Side-chain replacements in a nanobody modelled against ribonuclease VapC

The starting design was a 120-residue nanobody that sat against its target, ribonuclease VapC from Verrucomicrobiota, mainly through CDR3 and CDR2. All structures and binding effects described here came from computation, and nothing was measured experimentally. Residues are numbered sequentially along each chain, without an antibody numbering scheme.

Target sequence: MKYLLDVNVLVAWGWADHAEHDRVARWIGGVRRKGGTVLLTSAVPQLGFVRVSVQRTGGQVSPEAAGRVLAGMLRSLAGGHEFLPDDQEASQWPEWCQSAARTTDAHLIALAKAHGAELATLDQGIPGACVIP

Starting nanobody sequence: QVQLQESGGGLVQAGGSLRLSCAASGRTDGIEVMAWFRQTPGKEREFVAAIRMSDGKALYADSVKGRLTISRGNAKNTVSLQMNVLKPDDTAVYYCAAFEIVGVIFSGYWGQGTQVTVSS

Backbone model:
Amino acid sequence: MKYLLDVNVLVAWGWADHAEHDRVARWIGGVRRKGGTVLLTSAVPQLGFVRVSVQRTGGQVSPEAAGRVLAGMLRSLAGGHEFLPDDQEASQWPEWCQSAARTTDAHLIALAKAHGAELATLDQGIPGACVIP
Amino acid sequence: QVQLQESGGGLVQAGGSLRLSCAASGRTDGIEVMAWFRQTPGKEREFVAAIRMSDGKALYADSVKGRLTISRGNAKNTVSLQMNVLKPDDTAVYYCAAFEIVGVIFSGYWGQGTQVTVSS
């Protein structure tokens, strides 16, 4: 089973004080124990994590420092992670994507489906996504 | 566990000054950055100033440059925000924050906030 990790999952995972941190950490631990599961990240979710971490600290955490934290998080998956290059063009959109706020969601769903993966997210409003329990 | 205690808020006339203080207590050895944010009702919390605790390097939002100064306090793990030439637009709840890396991820801590009111 393959899961593409949404921006909100990476942020909740990478910040211990995030309200959903324990929920995401438990889910990641659970899927790692099952075996045969690959967790994917791609450029958009990774950049989102870096941007949020820089903004949340008022710029005192540099993009390089946030990137190193992200790399450490992914290394903790011990071979259970693969980087997925983003090969999806922004020229086609599903009918449910009717607002600017949904464009990233629609893009990541399309990327996940094109590669036999599900989008793992905390957002209950994304059609076809796997909402982390 | 880190706890933050703010002080120094209050009512001041436009053009006046206030000094906010924040002290971190608990397991403070890993705090790398302390910062001030502010929030007005109905808006998102906005960055004001941050200081790196190791060397005192400060960063400021453009809206407060030249008027507000963040500095490390005399006591360990304290910071202050000197607020000069205050404007009604500076009226907000000011929150102290502290940030660290614990293991391989970030951790942030936030105070309860202190009200600053600038009257015209």
């Amino acid at each position: 089973m393959k899961y593409l990790l949404d921006v909100n999952v990476l942020v909740a995972w990478g910040w211990a004080d995030h309200a959903e941190h324990d929920r995401v950490a438990r889910w990641i631990g659970g899927v790692r124990r099952k075996g045969g599961t690959v967790l994917l990240t791609s450029a958009v979710p990774q950049l989102g994590f870096v941007r949020v971490s820089v903004q949340r600290t008022g710029g005192q955490v540099s993009p390089e420092a946030a990137g190193r934290v992200l790399a450490g998080m992914l290394r903790s998956l011990a071979g259970g992670h693969e980087f997925l290059p983003d090969d999806q063009e922004a020229s086609q959109w599903p009918e449910w994507c009717q607002s600017a706020a949904r464009t990233t969601d629609a893009h990541l769903i399309a990327l996940a489906k094109a590669h036999g993966a599900e989008l793992a997210t905390l957002d209950q409003g994304i059609p076809g996504a796997c909402v982390i329990p | 566990q880190v706890q933050l205690q703010e002080s120094g808020g209050g009512l001041v006339q436009a053009g006046g000054s206030l000094r906010l203080s924040c002290a971190a207590s608990g397991r403070t050895d890993g705090i790398e950055v302390m910062a001030w944010f502010r929030q007005t009702p109905g808006k998102e919390r906005e960055f004001v100033a941050a200081i790196r605790m190791s060397d005192g390097k400060a960063l400021y939002a453009d809206s407060v440059k030249g008027r507000l100064t963040i500095s490390r306090g005399n006591a360990k793990n304290t910071v202050s925000l000197q607020m000069n030439v205050l404007k009604p637009d500076d009226t907000a709840v000011y929150y102290c924050a502290a940030f660290e890396i614990v293991g391989v991820i970030f951790s942030g801590y936030w105070g309860q906030g202190t009200q600053v009111t600038v009257s015209s």

In CDR3, the backbone of Phe106 hydrogen-bonded to that of target Gly14 and Ala16, while its ring lay among target Trp15, Phe49, Ser53, Val61, Ala66 and Val69, a largely nonpolar pocket. Nanobody Ile105 rested on target Gly14, Ala16 and Met73, and the backbone of Gly108 bonded to target Asp17. Nanobody Phe99 lay against target Trp15, Arg56 and Thr57.

A second patch formed around the target loop from Gly58 to Gln60. Nanobody Val33, Phe47, Ala50 and Leu59 packed against it, and the backbones of Ala50 and Lys57 hydrogen-bonded to Gln60. Each mutant was built on and compared with the best design so far, called the parent sequence.

The first mutant combined F106E and G108S in CDR3, and predicted affinity fell sharply. No reliable bound arrangement emerged, so there were no new contacts to inspect. Glutamate would put a charge where the ring had met nonpolar target residues, and serine would add a side chain where the backbone approached target Asp17. Either could have been responsible.

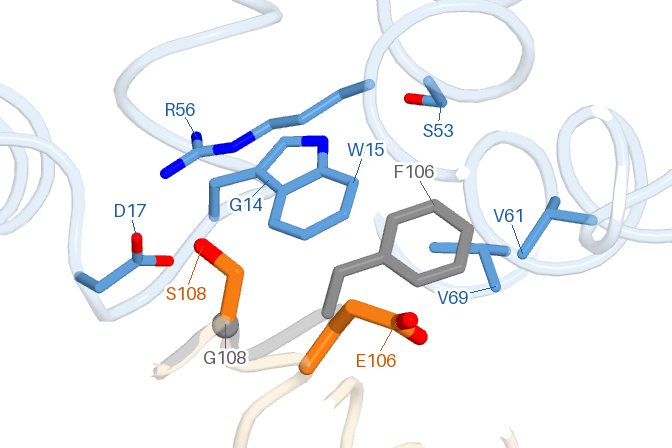
F106E and G108S laid onto the parent's pose near target Trp15, Asp17 and Val69, with old side chains gray, new ones orange and target residues blue. Throughout, dashed lines are the polar contacts of just the one model drawn; the description keeps to bonds found in a majority of the models.

The single CDR3 replacement V104N was predicted to improve binding. Valine had only grazed target Val69 and Met73, and asparagine remained in light contact while also reaching Gly72 on the same helix. A polar amide may suit this lightly engaged position, although so small a contact change did not really explain the gain. Asn104 entered the parent sequence.

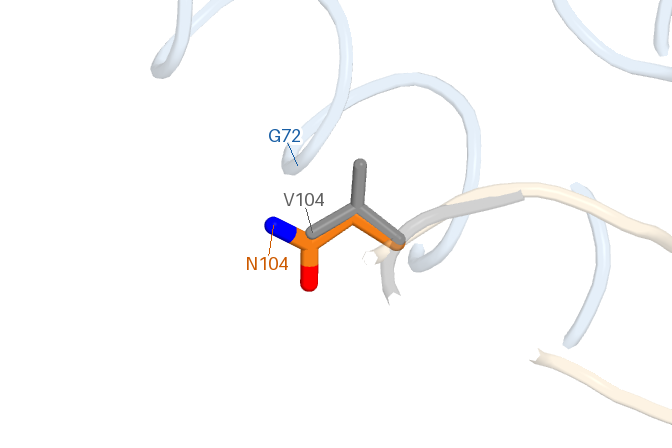
V104N beside target Gly72.

F106I was predicted to be tolerated, with no clear change in affinity. Isoleucine kept the backbone bonds to target Gly14 and Ala16 and the packing on Trp15 and Val69, but no longer packed against Phe49, Ser53, Val61 or Ala66. Elsewhere, nanobody Asn104 gained a bond to the target Gly72 backbone and contact with Met73, and Ile105 reached target Trp15, while Ala50 and Lys57 lost their bonds to target Gln60. These shifts may have offset one another. The parent kept Phe106.

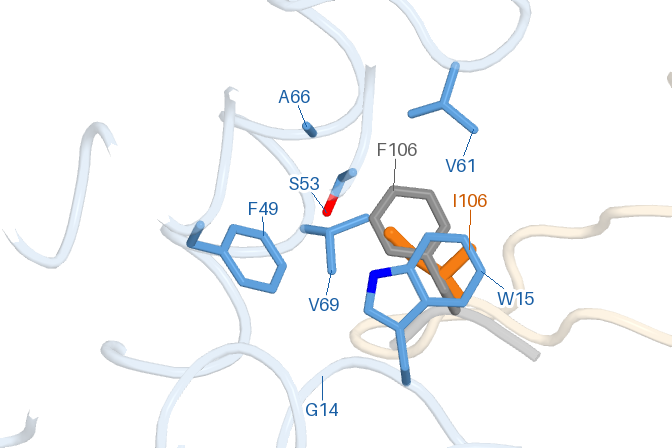
F106I among target Trp15, Phe49, Val61 and Val69.

With G108Y, predicted affinity was much lower, and the nanobody had no dependable placement on the target. Glycine had brought its backbone up to target Asp17. It needs little room and can adopt conformations that other residues resist, so tyrosine probably crowded the site or distorted CDR3. This replacement was made alone, and it suggested that Ser108 could also have contributed to the earlier loss.

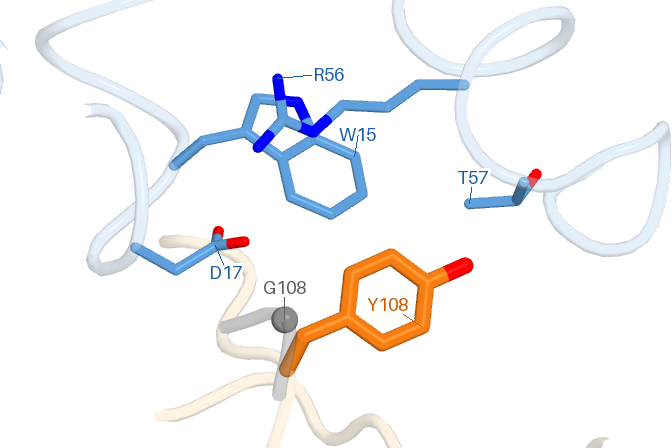
G108Y near target Trp15, Asp17, Arg56 and Thr57.

The CDR3 pair F99Y and F106L was predicted to be severely damaging, and gave no convincing complex. Tyrosine would add a hydroxyl to the ring that had rested on target Trp15, Arg56 and Thr57, and leucine would fill the neighbouring pocket differently. Since isoleucine had been tolerated at 106, losing aromatic character there was an insufficient explanation. The hydroxyl, leucine's shape or their combination may have been at fault.

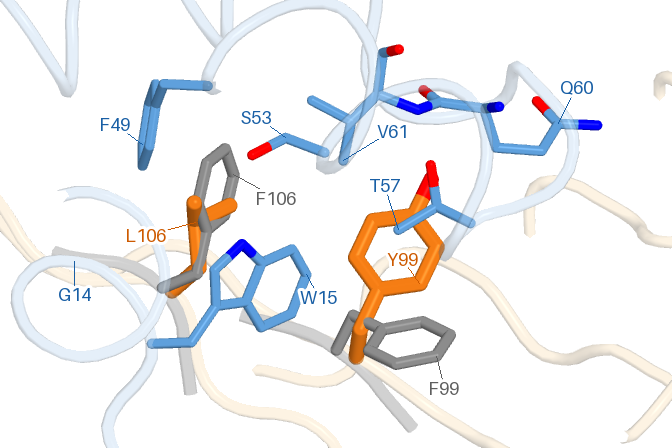
F99Y and F106L with target Trp15, Phe49, Thr57 and Val61.

When R52K in CDR2 was combined with F106G, predicted affinity dropped steeply and the binding position became uncertain. Arg52 had only brushed target Gln60, and lysine preserved its charge. Glycine at 106 would empty the pocket and loosen the backbone that paired with target Gly14 and Ala16. That made it the likelier cause, although it was not tested separately.

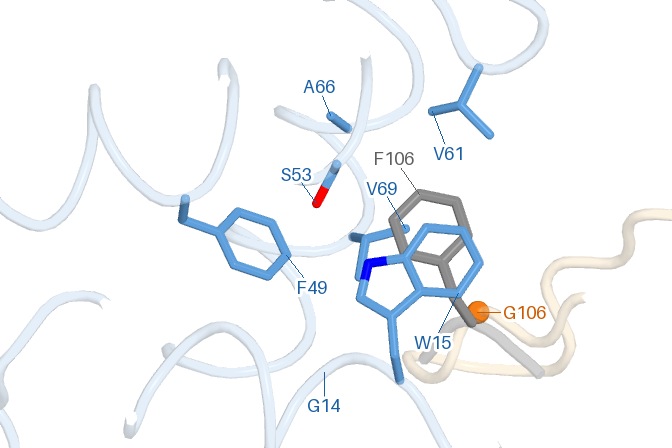
F106G with target Trp15, Phe49, Val61 and Val69.

K57Y in CDR2 together with S107D in CDR3 left predicted affinity essentially unchanged. Tyr57 retained the bond to target Gln60, which came from its backbone and needed no particular side chain. Ser107 had lightly touched target Trp15, Ala16 and Asp17, whereas aspartate packed on Ala16 and bonded to the Asp17 backbone. It also brought its negative charge close to that of Asp17, and repulsion may have cancelled the benefit. Neither replacement was kept.

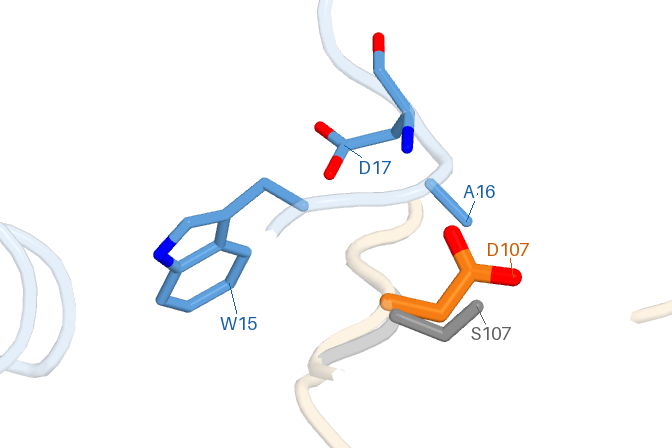
S107D beside target Trp15, Ala16 and Asp17.

L59E in CDR2, paired with F106Y, was predicted to impair binding. Leucine had packed on target Gly59 and Gln60, but glutamate made only glancing contact with Gly58 and Gln60. Tyr106 preserved the backbone bonds and most of the ring contacts, losing that with target Ala66. Both the weaker hold on the loop and a hydroxyl in the nonpolar pocket were plausible costs.

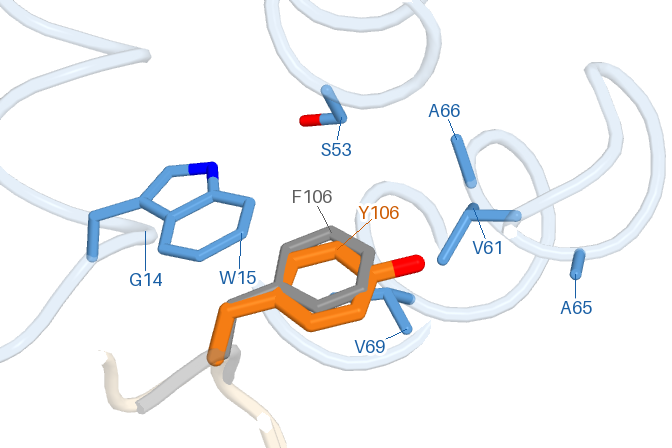
F106Y among target Trp15, Val61, Ala66 and Val69.

The mutant carrying N104H and S107E had about the same predicted affinity as the parent sequence. Histidine packed on target Gly72, in place of asparagine's light contacts along that helix. Glutamate packed on target Ala16 but, like aspartate before it, placed a negative charge near Asp17. The closer packing brought no net advantage, and the parent stayed as it was.

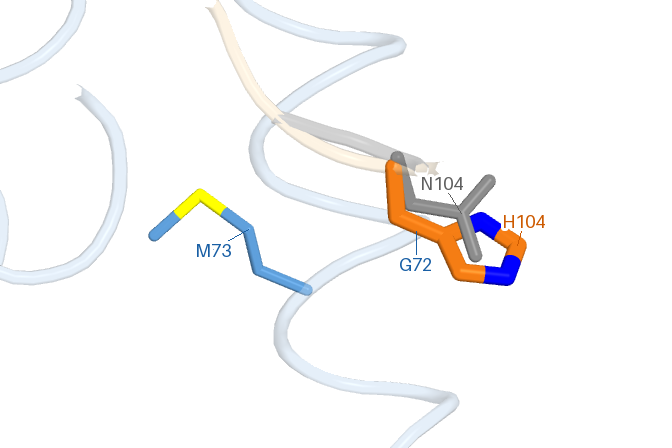
N104H beside target Gly72 and Met73.

S54D in CDR2 with I105R in CDR3 was predicted to be tolerated, without a clear gain. Neither serine nor aspartate at 54 made a consistent target contact. Arg105 kept isoleucine's packing on target Gly14 and Met73, gave up Ala16, and both packed on Trp13 and bonded to its backbone. Nanobody Asn104 also bonded to the target Gly72 backbone. The contacts did not show why these additions yielded no advantage, and the pair was set aside.

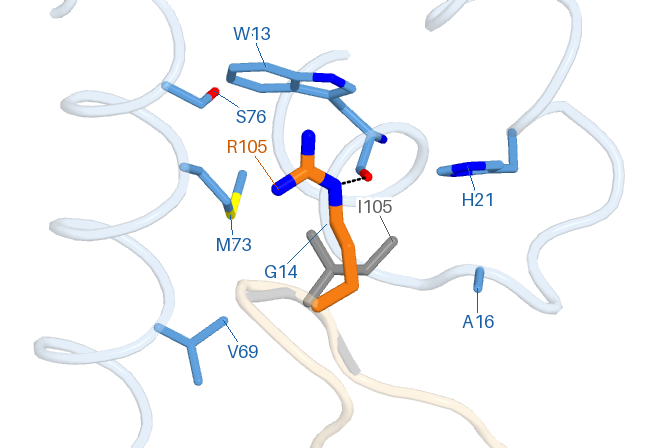
I105R near target Trp13, Gly14, Ala16 and Met73.

Combining the reversion N104V with S107Y was predicted to impair binding severely. No trustworthy complex was obtained. Both old residues had made only light contacts, Asn104 with the helix around target Gly72 and Ser107 with the Trp15 to Asp17 loop. Valine had been compatible with the starting pose, which suggested that the bulky tyrosine was poorly accommodated in this particular background.

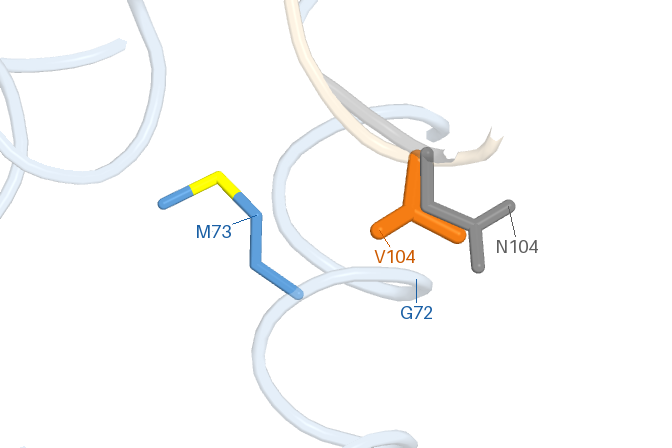
N104V near target Gly72 and Met73.

With R52K and L59S, both in CDR2, predicted affinity rose substantially. Lys52 skimmed target Gln60 much as arginine had. Ser59 exchanged leucine's packing for hydrogen bonds to the target Gly58 backbone and to Gln60. A short hydroxyl side chain seemed well matched to the accessible polar groups of this glycine-rich loop, where the longer, charged glutamate had formed no such bonds. The contacts pointed to serine, but the gain belonged to the pair, and both joined the parent sequence.

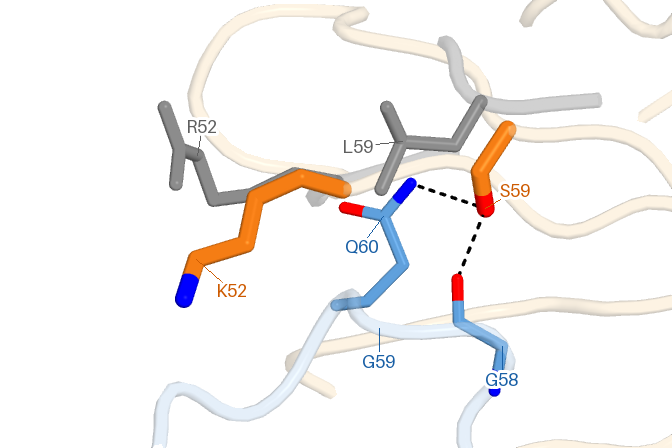
L59S and R52K beside target Gly58, Gly59 and Gln60.

On this parent, I105R with S107Y was predicted to be advantageous. Arginine again bonded to the target Trp13 backbone and packed on Trp13 and Gly14, relinquishing isoleucine's contacts with Ala16 and Met73. Tyrosine packed on Ala16, which serine had merely grazed. Nanobody Asn104 bonded to the target Gly72 backbone and packed on Met73, while Ala50 eased away from target Gln60.

Tyr107 and Asn104 thus appeared to cover the surface that Ile105 had vacated. That could explain why replacements previously seen in a neutral and a strongly unfavorable mutant worked together, although CDR2 had also changed in the meantime. Both were carried forward.

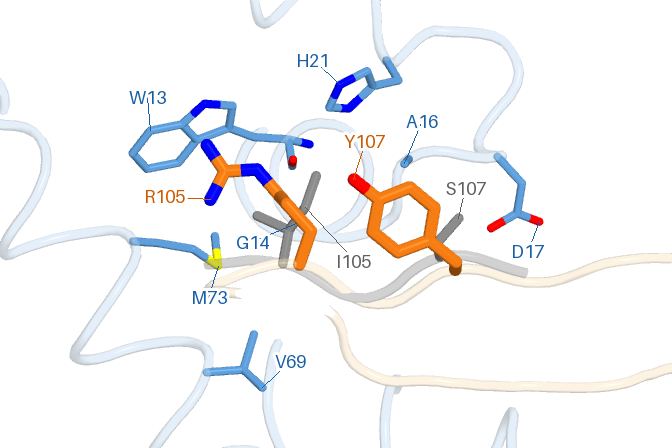
I105R and S107Y with target Trp13, Gly14, Ala16 and Asp17.

Predicted affinity was lower for K57Y combined with I101V in CDR3. Tyr57 kept the backbone bond to target Gln60, Val101 packed on target Val69 as isoleucine had, and nanobody Ala50 regained its packing on Gln60. The contacts therefore did not account for the loss. K57Y had appeared in a neutral mutant, which cast some suspicion on the shorter valine without isolating it.

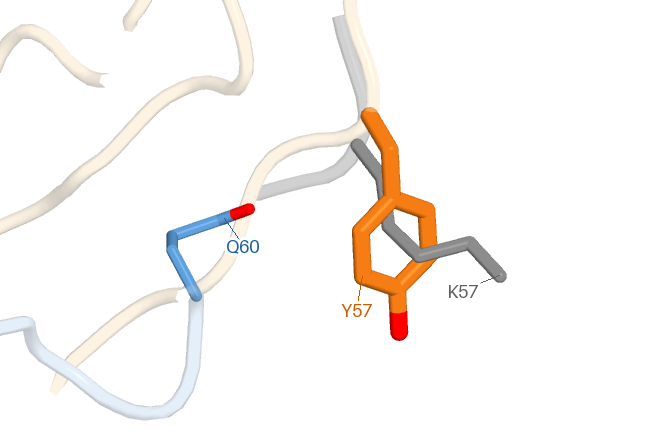
K57Y beside target Gln60.

A50G in CDR2 with F106Y was predicted to be strongly damaging. Alanine had lightly touched target Thr57, Gly58 and Gln60, whereas glycine brushed only Gln60. Tyr106 kept its backbone bonds and added a bond to the target Ala66 backbone, but lost its packing on Phe49 and Ser53. Although nanobody Phe37 gained contact with target Thr57, Lys57 lost its bond to target Gln60, Ser59 its bond to target Gly58, and Asn104 its packing on target Met73. A reseated ring or a more flexible CDR2 may have disturbed both patches, and neither replacement was kept.

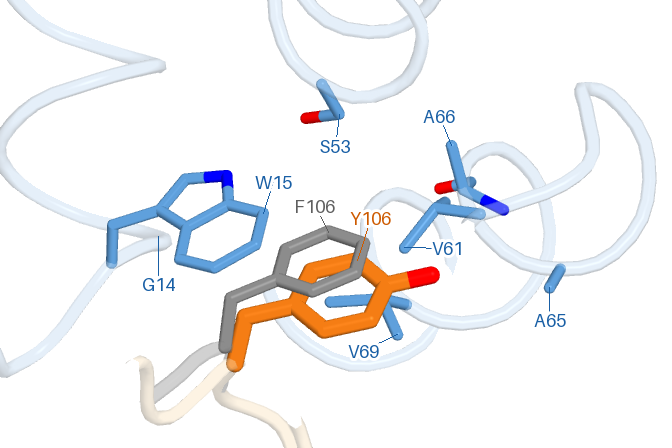
F106Y with target Trp15, Ser53, Ala66 and Val69.

Y107H alone made no appreciable difference to predicted affinity. Histidine packed on target Ala16 just as tyrosine had, suggesting that either ring could cover this small side chain. The parent retained Tyr107.

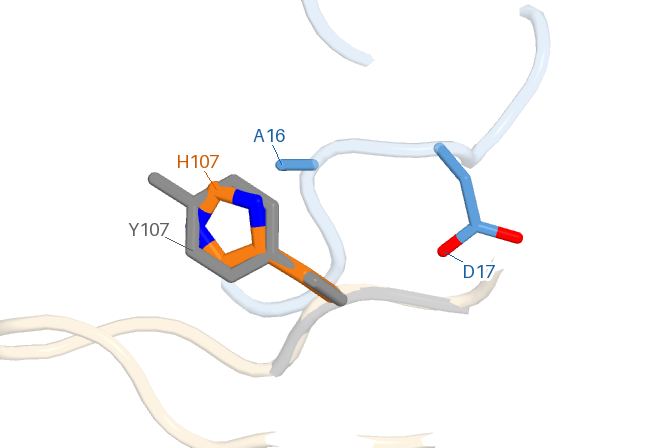
Y107H beside target Ala16 and Asp17.

The best design overall was therefore the one carrying R52K, L59S, V104N, I105R and S107Y. Its predicted affinity was much higher than that of the starting design, and its interface was modelled with confidence. In it, nanobody framework residue Trp110 also hydrogen-bonded to target Asp17.

Final nanobody sequence: QVQLQESGGGLVQAGGSLRLSCAASGRTDGIEVMAWFRQTPGKEREFVAAIKMSDGKASYADSVKGRLTISRGNAKNTVSLQMNVLKPDDTAVYYCAAFEIVGNRFYGYWGQGTQVTVSS

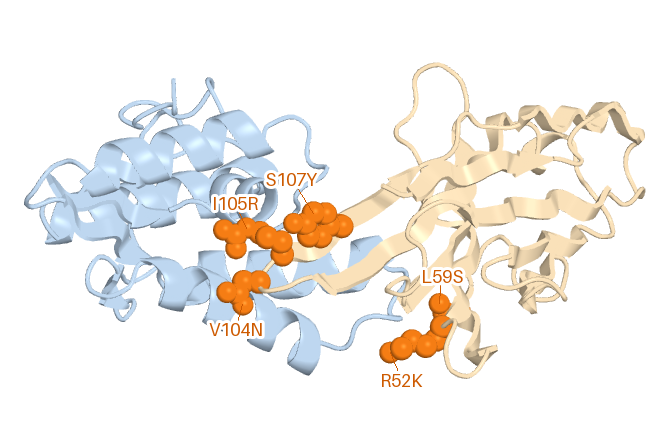
The whole final complex, with the target pale blue, the nanobody pale orange and the side chains that differ from the start as orange spheres.

Taken together, the predictions favored a nonpolar anchor at nanobody position 106, with its backbone paired to target Gly14 and Ala16. Phenylalanine was never bettered, though isoleucine was tolerated. Around it, they favored glycine at 108 beside target Asp17 and the retention of Phe99 and Ile101. At the edges, they favored Asn104 against the target Gly72 helix, and Arg105 reaching target Trp13 in combination with tyrosine or histidine at 107 over Ala16. At the target Gly58 to Gln60 loop, they favored a small hydrogen-bonding serine at 59, gained together with Lys52, and an intact backbone bond from position 57.

The clearest thing to avoid was bulk at 108. Glutamate, glycine, leucine and tyrosine at 106 appeared only in mutants with lower predicted affinity, although always alongside another replacement. Mutants with an acidic residue at 107, close to target Asp17, offered no predicted gain, and tyrosine there was favored only in the company of Asn104, Arg105 and the revised CDR2.